# Nanobody Recognition of the Ribosomal Silencing Factor RsfS

A tryptophan on a β-strand marked the binding site on RsfS, the ribosomal silencing factor of Gammaproteobacteria. Its indole ring offered a broad nonpolar face, with a glutamate and a helical tyrosine nearby as hydrogen-bonding partners. The binder was a nanobody (VHH). All structures and binding effects described here came from computational prediction, and none was measured.

Target sequence: MQSKTLREFIIDKLDDLKGDAIVAIDVQGKSDITDCMILCTGTSTRHVSALADNLIQESRLAGIRALGTEGQKLSDWVVIDFGEVIVHVMQEESRRVYELEALWSE

Starting nanobody: EVQLVESGGGLVQPGGSLRLSCAASGFTISKHIMSWVRQAPGKGLEWIGRILLKGSTEYNPSLESLVTISRDNSKNTLYLQMNSLRAEDTATYYCARASPGFGPGHLSGLMYWGQGTTVTVSS

Computed backbone of the complex, before any changes:
């Protein structure tokens, strides 16, 4: 499956639940682990959890299985690994502290 | 090619101090989140801490008073300062670089590991 089609699906599902500041970063040539990193901000731990849970459920219904997830218990930062795309759903504070956009953009 | 080479290990007496180095090549160390991890003989991996892009640090709470992570960007080198060393600090020490899968788990999402440098704390 092309990572472009998968990233469009993921962005749509995050947008459906009002995910904020959704950014997709092409990391081909910078990492051999994945092609794309998607970042999304949730406004609360409940919003982060809802965004992540909905994405996991909708992807499963679409025949797209996550390879792994991390951080759902606390939900200040959830990582969802789809292989060719890795998704980070974060509260604004976590997103600011770790600066994942800066780490992989340049 | 991305490489990480740890050095500075050796034999040290209990209560002593040691500074480990991790020389990075093939990338700019200040543009990545870097971690120190150790493995005692017969034990699993233990996360020591990490340094973030702006230079702030996060530590394993059980080690926080004993360790300091720093870097020298002009030498493209990461450092681990260890003080008040104990026999249980005997381990192989590794540095590692974060991957796009880097997350809230301390050991998850680490890629490009060095071969390690061995520290032995013994009288």
């Amino acid at each position: 499956m092309q990572s472009k089609t998968l990233r469009e699906f993921i962005i749509d599902k995050l947008d459906d639940l009002k995910g904020d500041a959704i950014v997709a970063i092409d990391v081909q040539g910078k990492s051999d682990i994945t092609d794309c990193m998607i970042l999304c901000t949730g406004t609360s731990t409940r919003h982060v959890s809802a965004l992540a849970d909905n994405l996991i459920q909708e992807s499963r219904l679409a025949g797209i299985r996550a390879l792994g997830t991390e951080g759902q218990k606390l939900s200040d930062w959830v990582v969802i690994d789809f292989g060719e795309v890795i998704v980070h759903v974060m509260q604004e504070e976590s997103r600011r502290v770790y600066e994942l956009e800066a780490l992989w953009s340049e | 090619e991305v490489q990480l080479v740890e050095s500075g290990g050796g034999l040290v007496q209990p209560g002593g101090s040691l500074r480990l180095s991790c020389a990075a090549s093939g990338f700019t160390i200040s543009k990545h989140i870097m971690s120190w991890v150790r493995q005692a003989p017969g034990k699993g991996l233990e996360w020591i801490g990490r340094i973030l892009l702006k230079g702030s640090t996060e530590y394993n709470p059980s080690l926080e008073s004993l360790v300091t992570i720093s870097r020298d960007n002009s030498k493209n080198t990461l450092y681990l300062q260890m003080n008040s060393l104990r026999a249980e600090d005997t381990a192989t020490y590794y540095c590692a670089r974060a991957s796009p899968g880097f997350g809230p788990g301390h050991l998850s999402g680490l890629m490009y590991w060095g071969q390690g440098t061995t520290v032995t704390v013994s009288s």

Residues are numbered sequentially along each chain, without an antibody numbering scheme.

In the starting model, CDR2 lay against the target's C-terminal region. Binder R50 and E58 hydrogen-bonded to target Y98, while binder L52, L53 and K54 together covered target Y98, E99, A102 and L103. In CDR3, P100 nestled among target S31, T34 and W104 and made a backbone hydrogen bond to target H88. Binder F102 and P104 met target W77, binder G105 and S108 hydrogen-bonded to target E70, and binder M111 rested on target I33.

Each step made substitutions in the best nanobody so far, called the reference, and was compared with it.

## Step 1: I33→V

Predicted binding was essentially unchanged by I33→V in CDR1. The isoleucine had only grazed target Y98 and L103, and valine kept the light contact with L103. Elsewhere, binder F102 gained packing against target L100. The deleted carbon apparently contributed little, and the reference kept isoleucine.

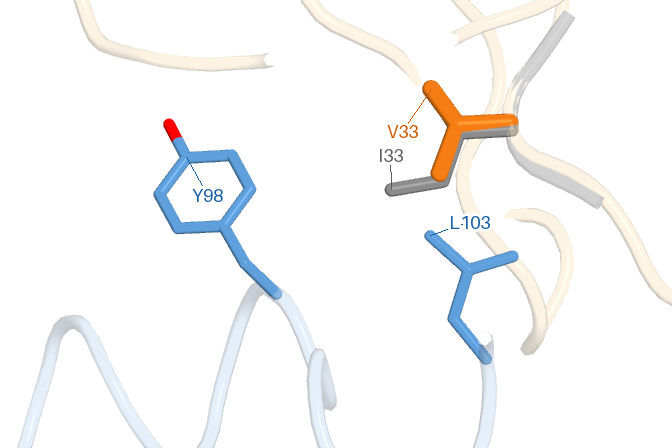
Binder I33→V beside target Y98 and L103, with the old side chain in gray, the new one in orange and target residues in blue. The close-ups each come from a single predicted structure, whose polar contacts are dashed; the text goes by what most predictions agree on, which may be fewer bonds.

## Step 2: G103→D

The CDR3 substitution G103→D was computed to be strongly unfavorable. Glycine had lightly touched target E70, W77 and V79, whereas the variant could not be docked reliably. A carboxylate here may have crowded the hydrophobic residues or been repelled by E70. Glycine stayed.

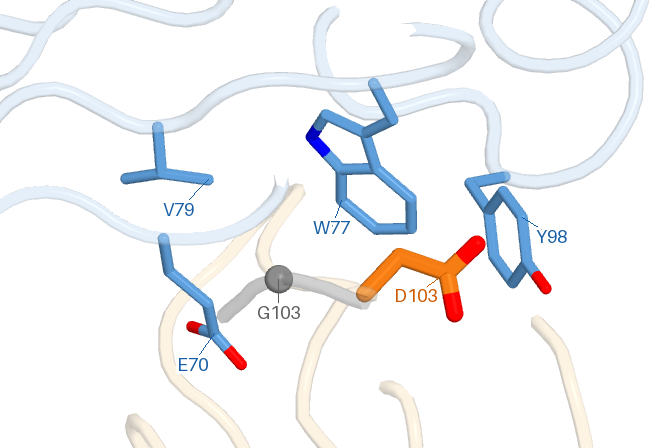
G103→D laid onto the reference pose, with target E70, W77, V79 and Y98.

## Step 3: Y112→M

Y112→M in CDR3 was predicted to destabilize the complex greatly. The tyrosine had made only marginal contact with target D32, yet its replacement left no dependable binding mode. That contact did not explain so large a loss, although the ring may have supported the loop itself. Tyrosine was retained.

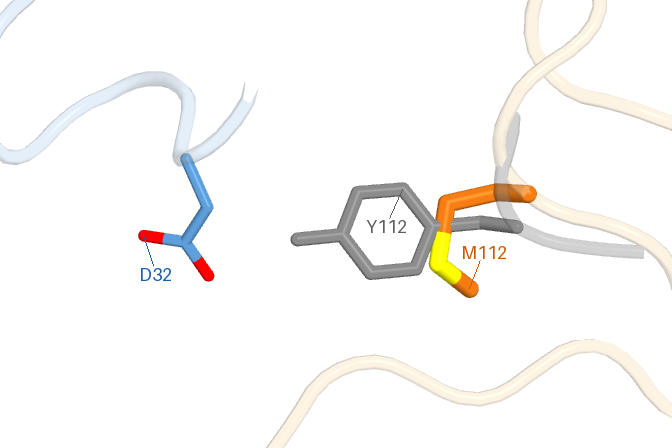
Y112→M superimposed on the reference pose near target D32.

## Step 4: H32→N

The predicted effect of H32→N in CDR1 was large and positive. Histidine and asparagine both merely brushed target L103, but binder M111 gained packing against target W104. The smaller amide may have let CDR3 settle more closely, an indirect benefit that the local contact alone could not explain. This variant became the reference.

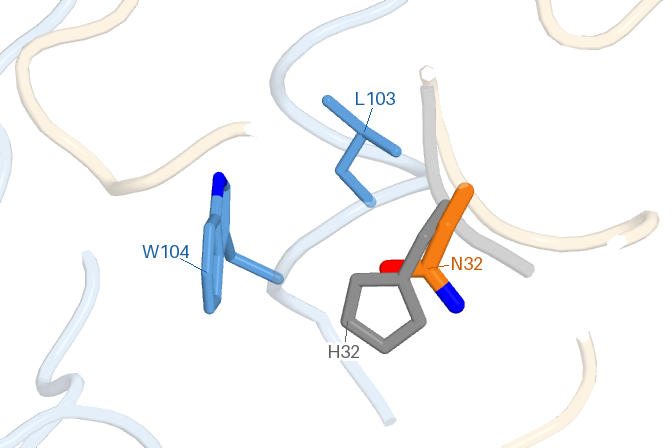
H32→N with target L103 and W104.

## Step 5: P100→S

Predicted binding was sharply reduced by P100→S in CDR3. Proline had fitted against target V27, S31, T34 and W104, with its backbone hydrogen-bonded to target H88. Serine hydrogen-bonded to S31 and packed against target M37 and W104, but the H88 bond vanished, as did the packing of binder M111 on W104.

Binder R50 regained a hydrogen bond to target Y98. The added polar contacts seemingly could not replace a ring that both filled space and restrained the backbone. Proline was kept.

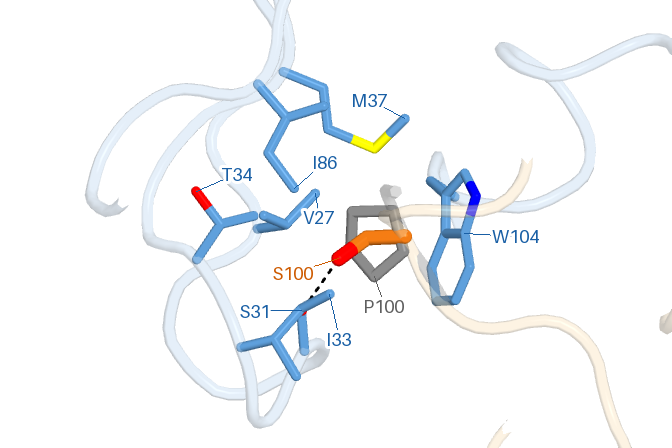
P100→S among target V27, S31, I33, T34, M37, I86 and W104.

## Step 6: E58→D

In CDR2, E58→D was computed to be unfavorable. Glutamate had both hydrogen-bonded to target Y98 and lain against it, while aspartate scarcely reached it. Binder R50 picked up a bond to the same tyrosine without offsetting the loss. Since charge was conserved, side-chain length was the likely requirement, and E58 remained.

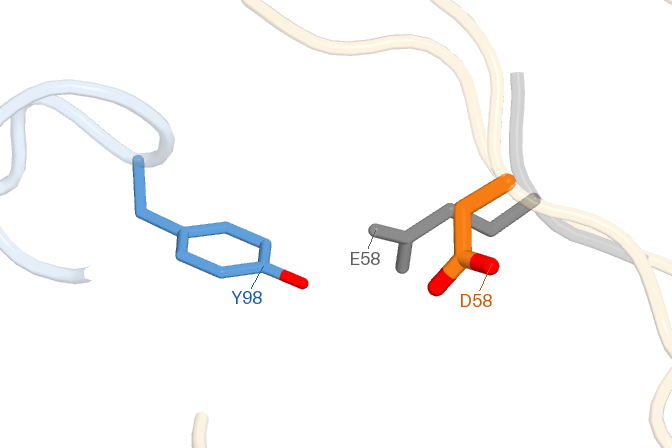
E58→D next to target Y98.

## Step 7: F102→G

F102→G in CDR3 had a strongly negative predicted effect. The phenyl ring had spanned target W77 and Y98, and without it no convincing complex emerged. Glycine presumably left those aromatic surfaces uncovered and loosened an already glycine-rich loop. The substitution was dropped.

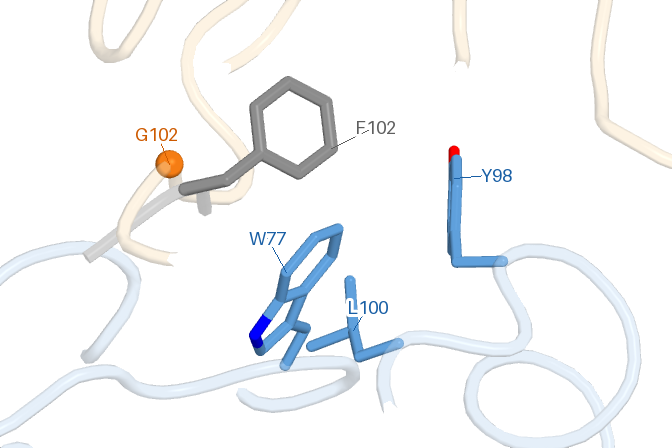
F102→G with target W77, Y98 and L100.

## Step 8: K31→F and S99→V

Together, K31→F in CDR1 and S99→V in CDR3 were predicted to destabilize the complex severely. Lysine had skimmed target L103, and serine had been in faint contact with target I33 and W104. The variant had no reliable placement, so neither hydrophobic replacement could be singled out. Both were discarded.

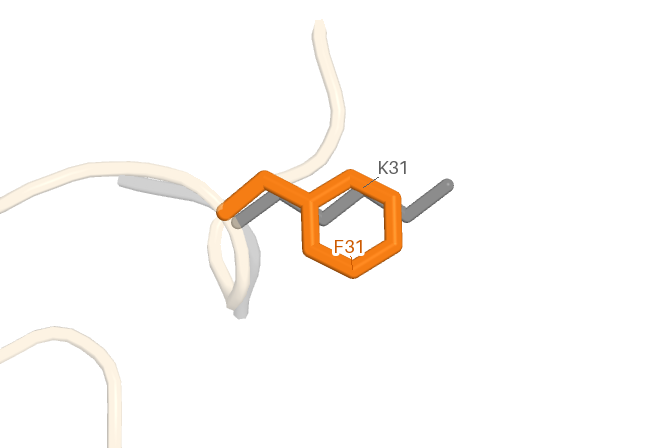
K31→F laid onto the reference pose, with no target residue close enough to be drawn.

## Step 9: K31→D and G105→Y

Pairing K31→D with G105→Y in CDR3 greatly reduced predicted binding. Binder K31 had made little contact with target L103, whereas the G105 backbone had hydrogen-bonded to target E70. The variant's binding geometry was uncertain. Tyrosine may have been too bulky for the loop, or aspartate ill suited to an acidic target. Neither was carried forward.

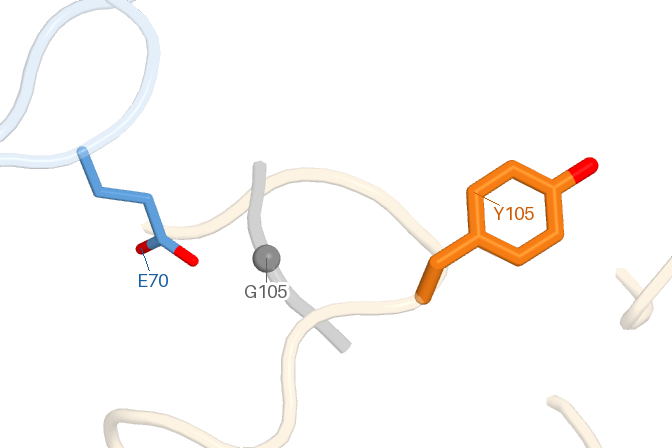
G105→Y superimposed on the reference pose beside target E70.

## Step 10: F102→W

The predicted effect of F102→W was negative. Tryptophan preserved the packing against target W77 and Y98 and extended it to target L100. Touching more of the target therefore brought no advantage, perhaps because the larger ring strained the surrounding loop. The reference kept phenylalanine.

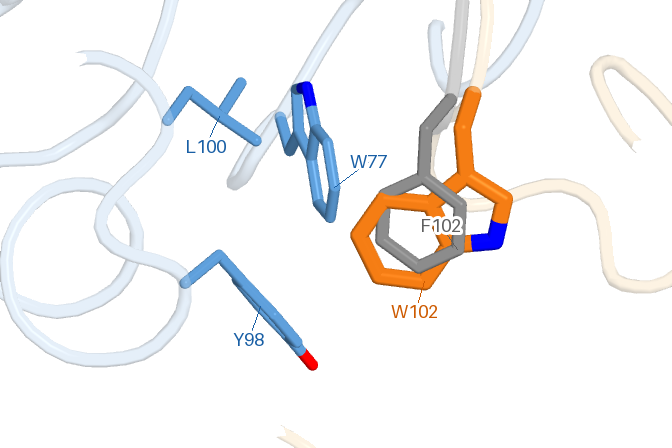
F102→W with target W77, Y98 and L100.

## Step 11: K54→R and S99→Y

The combination of K54→R in CDR2 and S99→Y was computed to be highly unfavorable. Lysine had rested against target E99, and serine had just reached target I33 and W104. No trustworthy pose was found for the variant. Arginine conserved the charge, making the bulky tyrosine the likelier cause, though this step did not separate them. The reference stood.

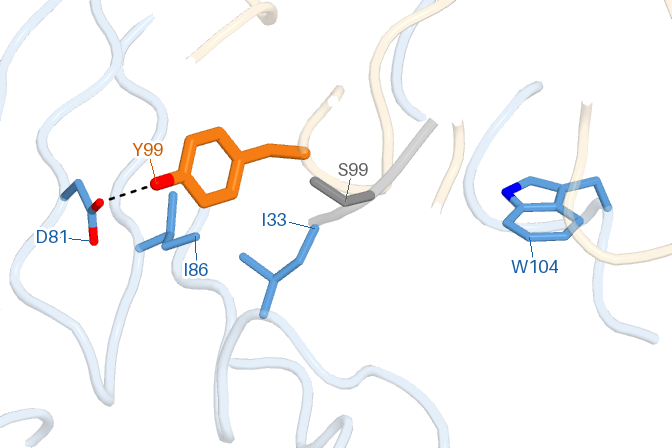
S99→Y with target I33, D81, I86 and W104.

## Step 12: S99→M

On its own, S99→M markedly reduced predicted binding. Serine's slight contacts with target I33 and W104 gave way to a poorly defined complex. Valine, tyrosine and methionine were all larger and less polar than serine, and all appeared in much poorer variants, suggesting limited room beside binder P100. Only methionine was tested alone. Serine stayed.

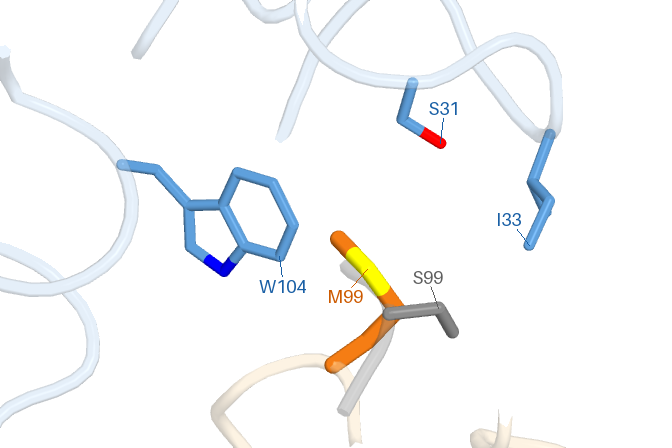
S99→M laid onto the reference pose, with target S31, I33 and W104.

## Step 13: F102→I

F102→I was predicted to stabilize the complex. Isoleucine maintained the packing against target W77 while giving up that against target Y98, so the gain was not evident from the contacts. Considered with glycine and tryptophan, it suggested that the position suited a compact hydrophobic group and did not need an aromatic ring. The new reference carried N32 and I102.

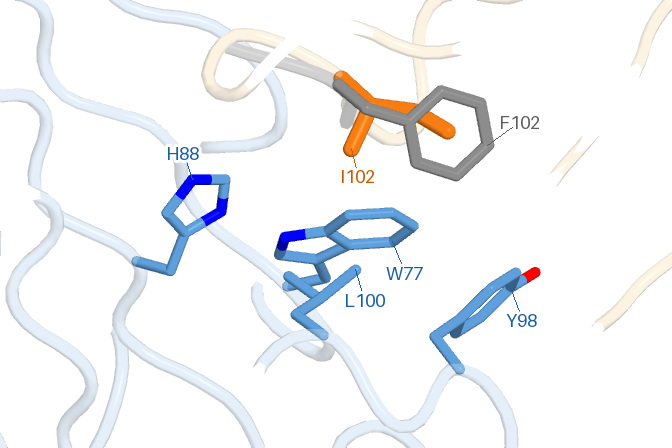
F102→I with target W77, H88, Y98 and L100.

## Step 14: K54→Y and S108→H

For K54→Y with S108→H in CDR3, the predicted effect was large and negative. Lysine had lain against target E99 and serine had hydrogen-bonded to target E70, but the variant could not be positioned with confidence. Losing a positive charge near one glutamate or crowding the bond to the other could each have been responsible. Both substitutions were set aside.

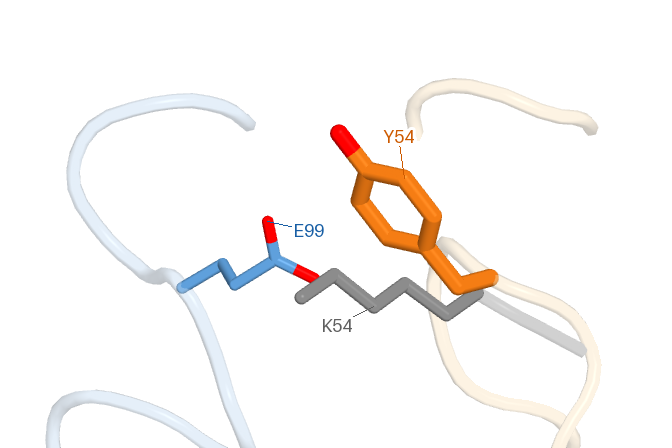
K54→Y superimposed on the reference pose near target E99.

## Step 15: I102→A

I102→A was computed to be unfavorable. Where isoleucine had sat firmly against target W77, alanine made only glancing contacts with target W77, V79 and H88. A methyl group was probably too small to cover the indole, consistent with a preference for intermediate size. Isoleucine was retained.

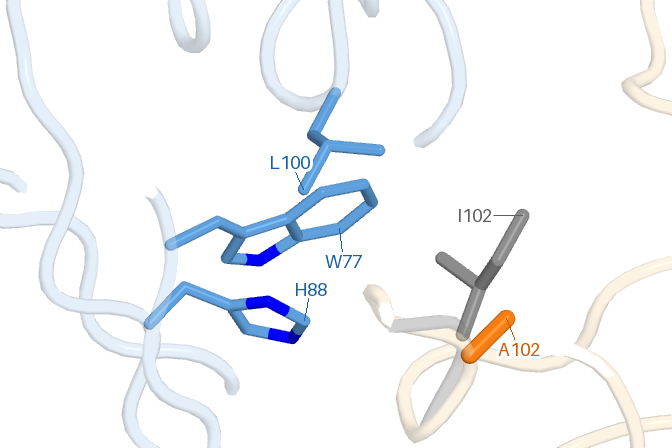
I102→A with target W77, H88 and L100.

## Step 16: P104→L

Predicted binding was much reduced by P104→L in CDR3. Proline had fitted against target E70, G71 and W77, while leucine yielded no credible docking arrangement. Because both residues are nonpolar, proline's compact shape or its restraint of the backbone probably mattered more than hydrophobicity. P104 remained.

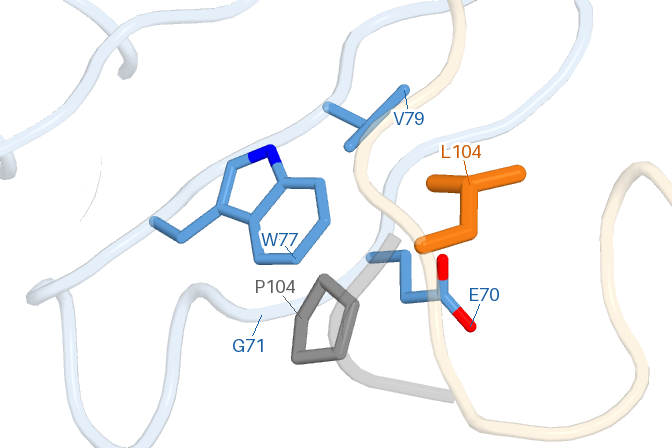
P104→L laid onto the reference pose, with target E70, G71, W77 and V79.

## Step 17: G101→E

G101→E in CDR3 was predicted to destabilize the complex strongly. Glycine had lightly contacted target V79 and I86. Glutamate packed against target I33 and I86 but brought its charge close to target D81. Repulsion and the cost of desolvating a carboxylate plausibly outweighed the added packing, and glycine was kept.

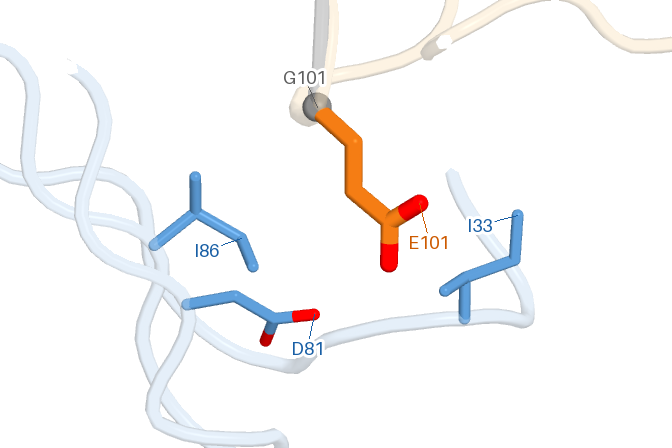
G101→E with target I33, D81 and I86.

## Step 18: S56→N and G105→N

With S56→N in CDR2 and G105→N in CDR3, predicted binding was improved. Binder S56 had lacked any persistent target contact, and N56 just reached target V97. Binder N105 preserved glycine's backbone hydrogen bond to target E70. These small differences did not clearly explain the gain or assign it to either asparagine. Both were carried forward.

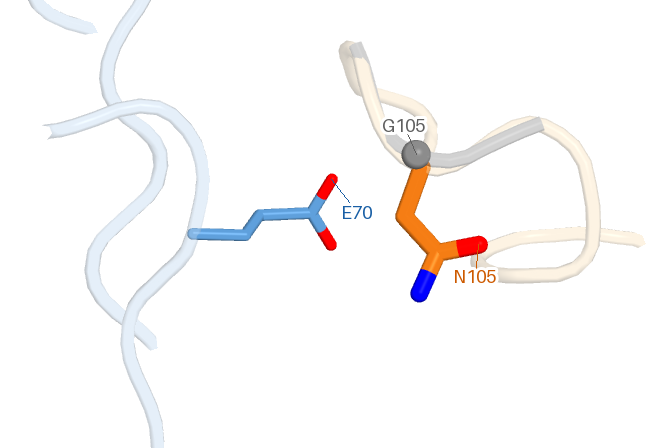
G105→N beside target E70.

## The resulting nanobody

The best design combined H32→N, S56→N, F102→I and G105→N. Its predicted binding was greatly improved over the start, and its interface was modelled with confidence. CDR2 and CDR3 kept their main anchors, while in CDR1, binder K31 and I33 now packed against target E106 and L103, respectively.

Final nanobody: EVQLVESGGGLVQPGGSLRLSCAASGFTISKNIMSWVRQAPGKGLEWIGRILLKGNTEYNPSLESLVTISRDNSKNTLYLQMNSLRAEDTATYYCARASPGIGPNHLSGLMYWGQGTTVTVSS

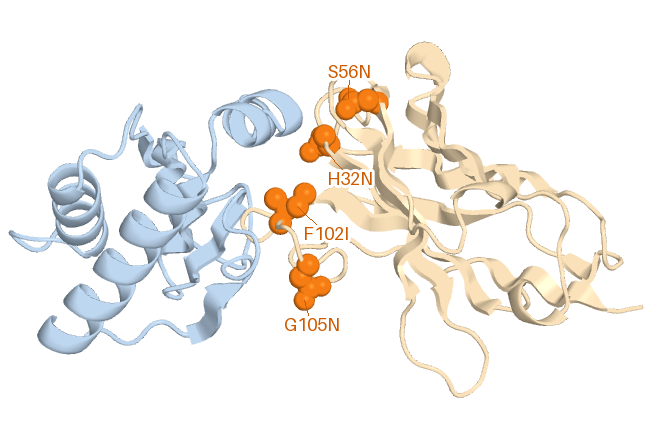
The whole final complex, with the target in pale blue, the binder in pale orange and side chains that differ from the start as orange spheres.

## What RsfS wanted from a binder

The predictions favored a closely fitted CDR3. Binder P100 occupied the surface between target S31 and W104 and bonded through its backbone to target H88. Target W77 was best covered by binder P104 and a medium-sized hydrophobic residue at position 102, where isoleucine surpassed phenylalanine, tryptophan, alanine and glycine. Target E70 took hydrogen bonds from binder S108 and the backbone at position 105.

In CDR2, the predictions favored a glutamate at position 58, long enough to reach target Y98, and the best design kept binder K54 against target E99. In CDR1, asparagine was much preferred to histidine at position 32. The asparagines at binder positions 56 and 105 were supported only as a pair.

The predictions disfavored acidic residues at binder positions 101 and 103, near target D81 and E70, as well as added bulk at position 99 and the replacements tried for P100, P104 and Y112. Several sensitive positions hardly touched the target, and some added contacts accompanied poorer predicted binding, so preserving the shape of the loop appeared to matter more than enlarging its footprint.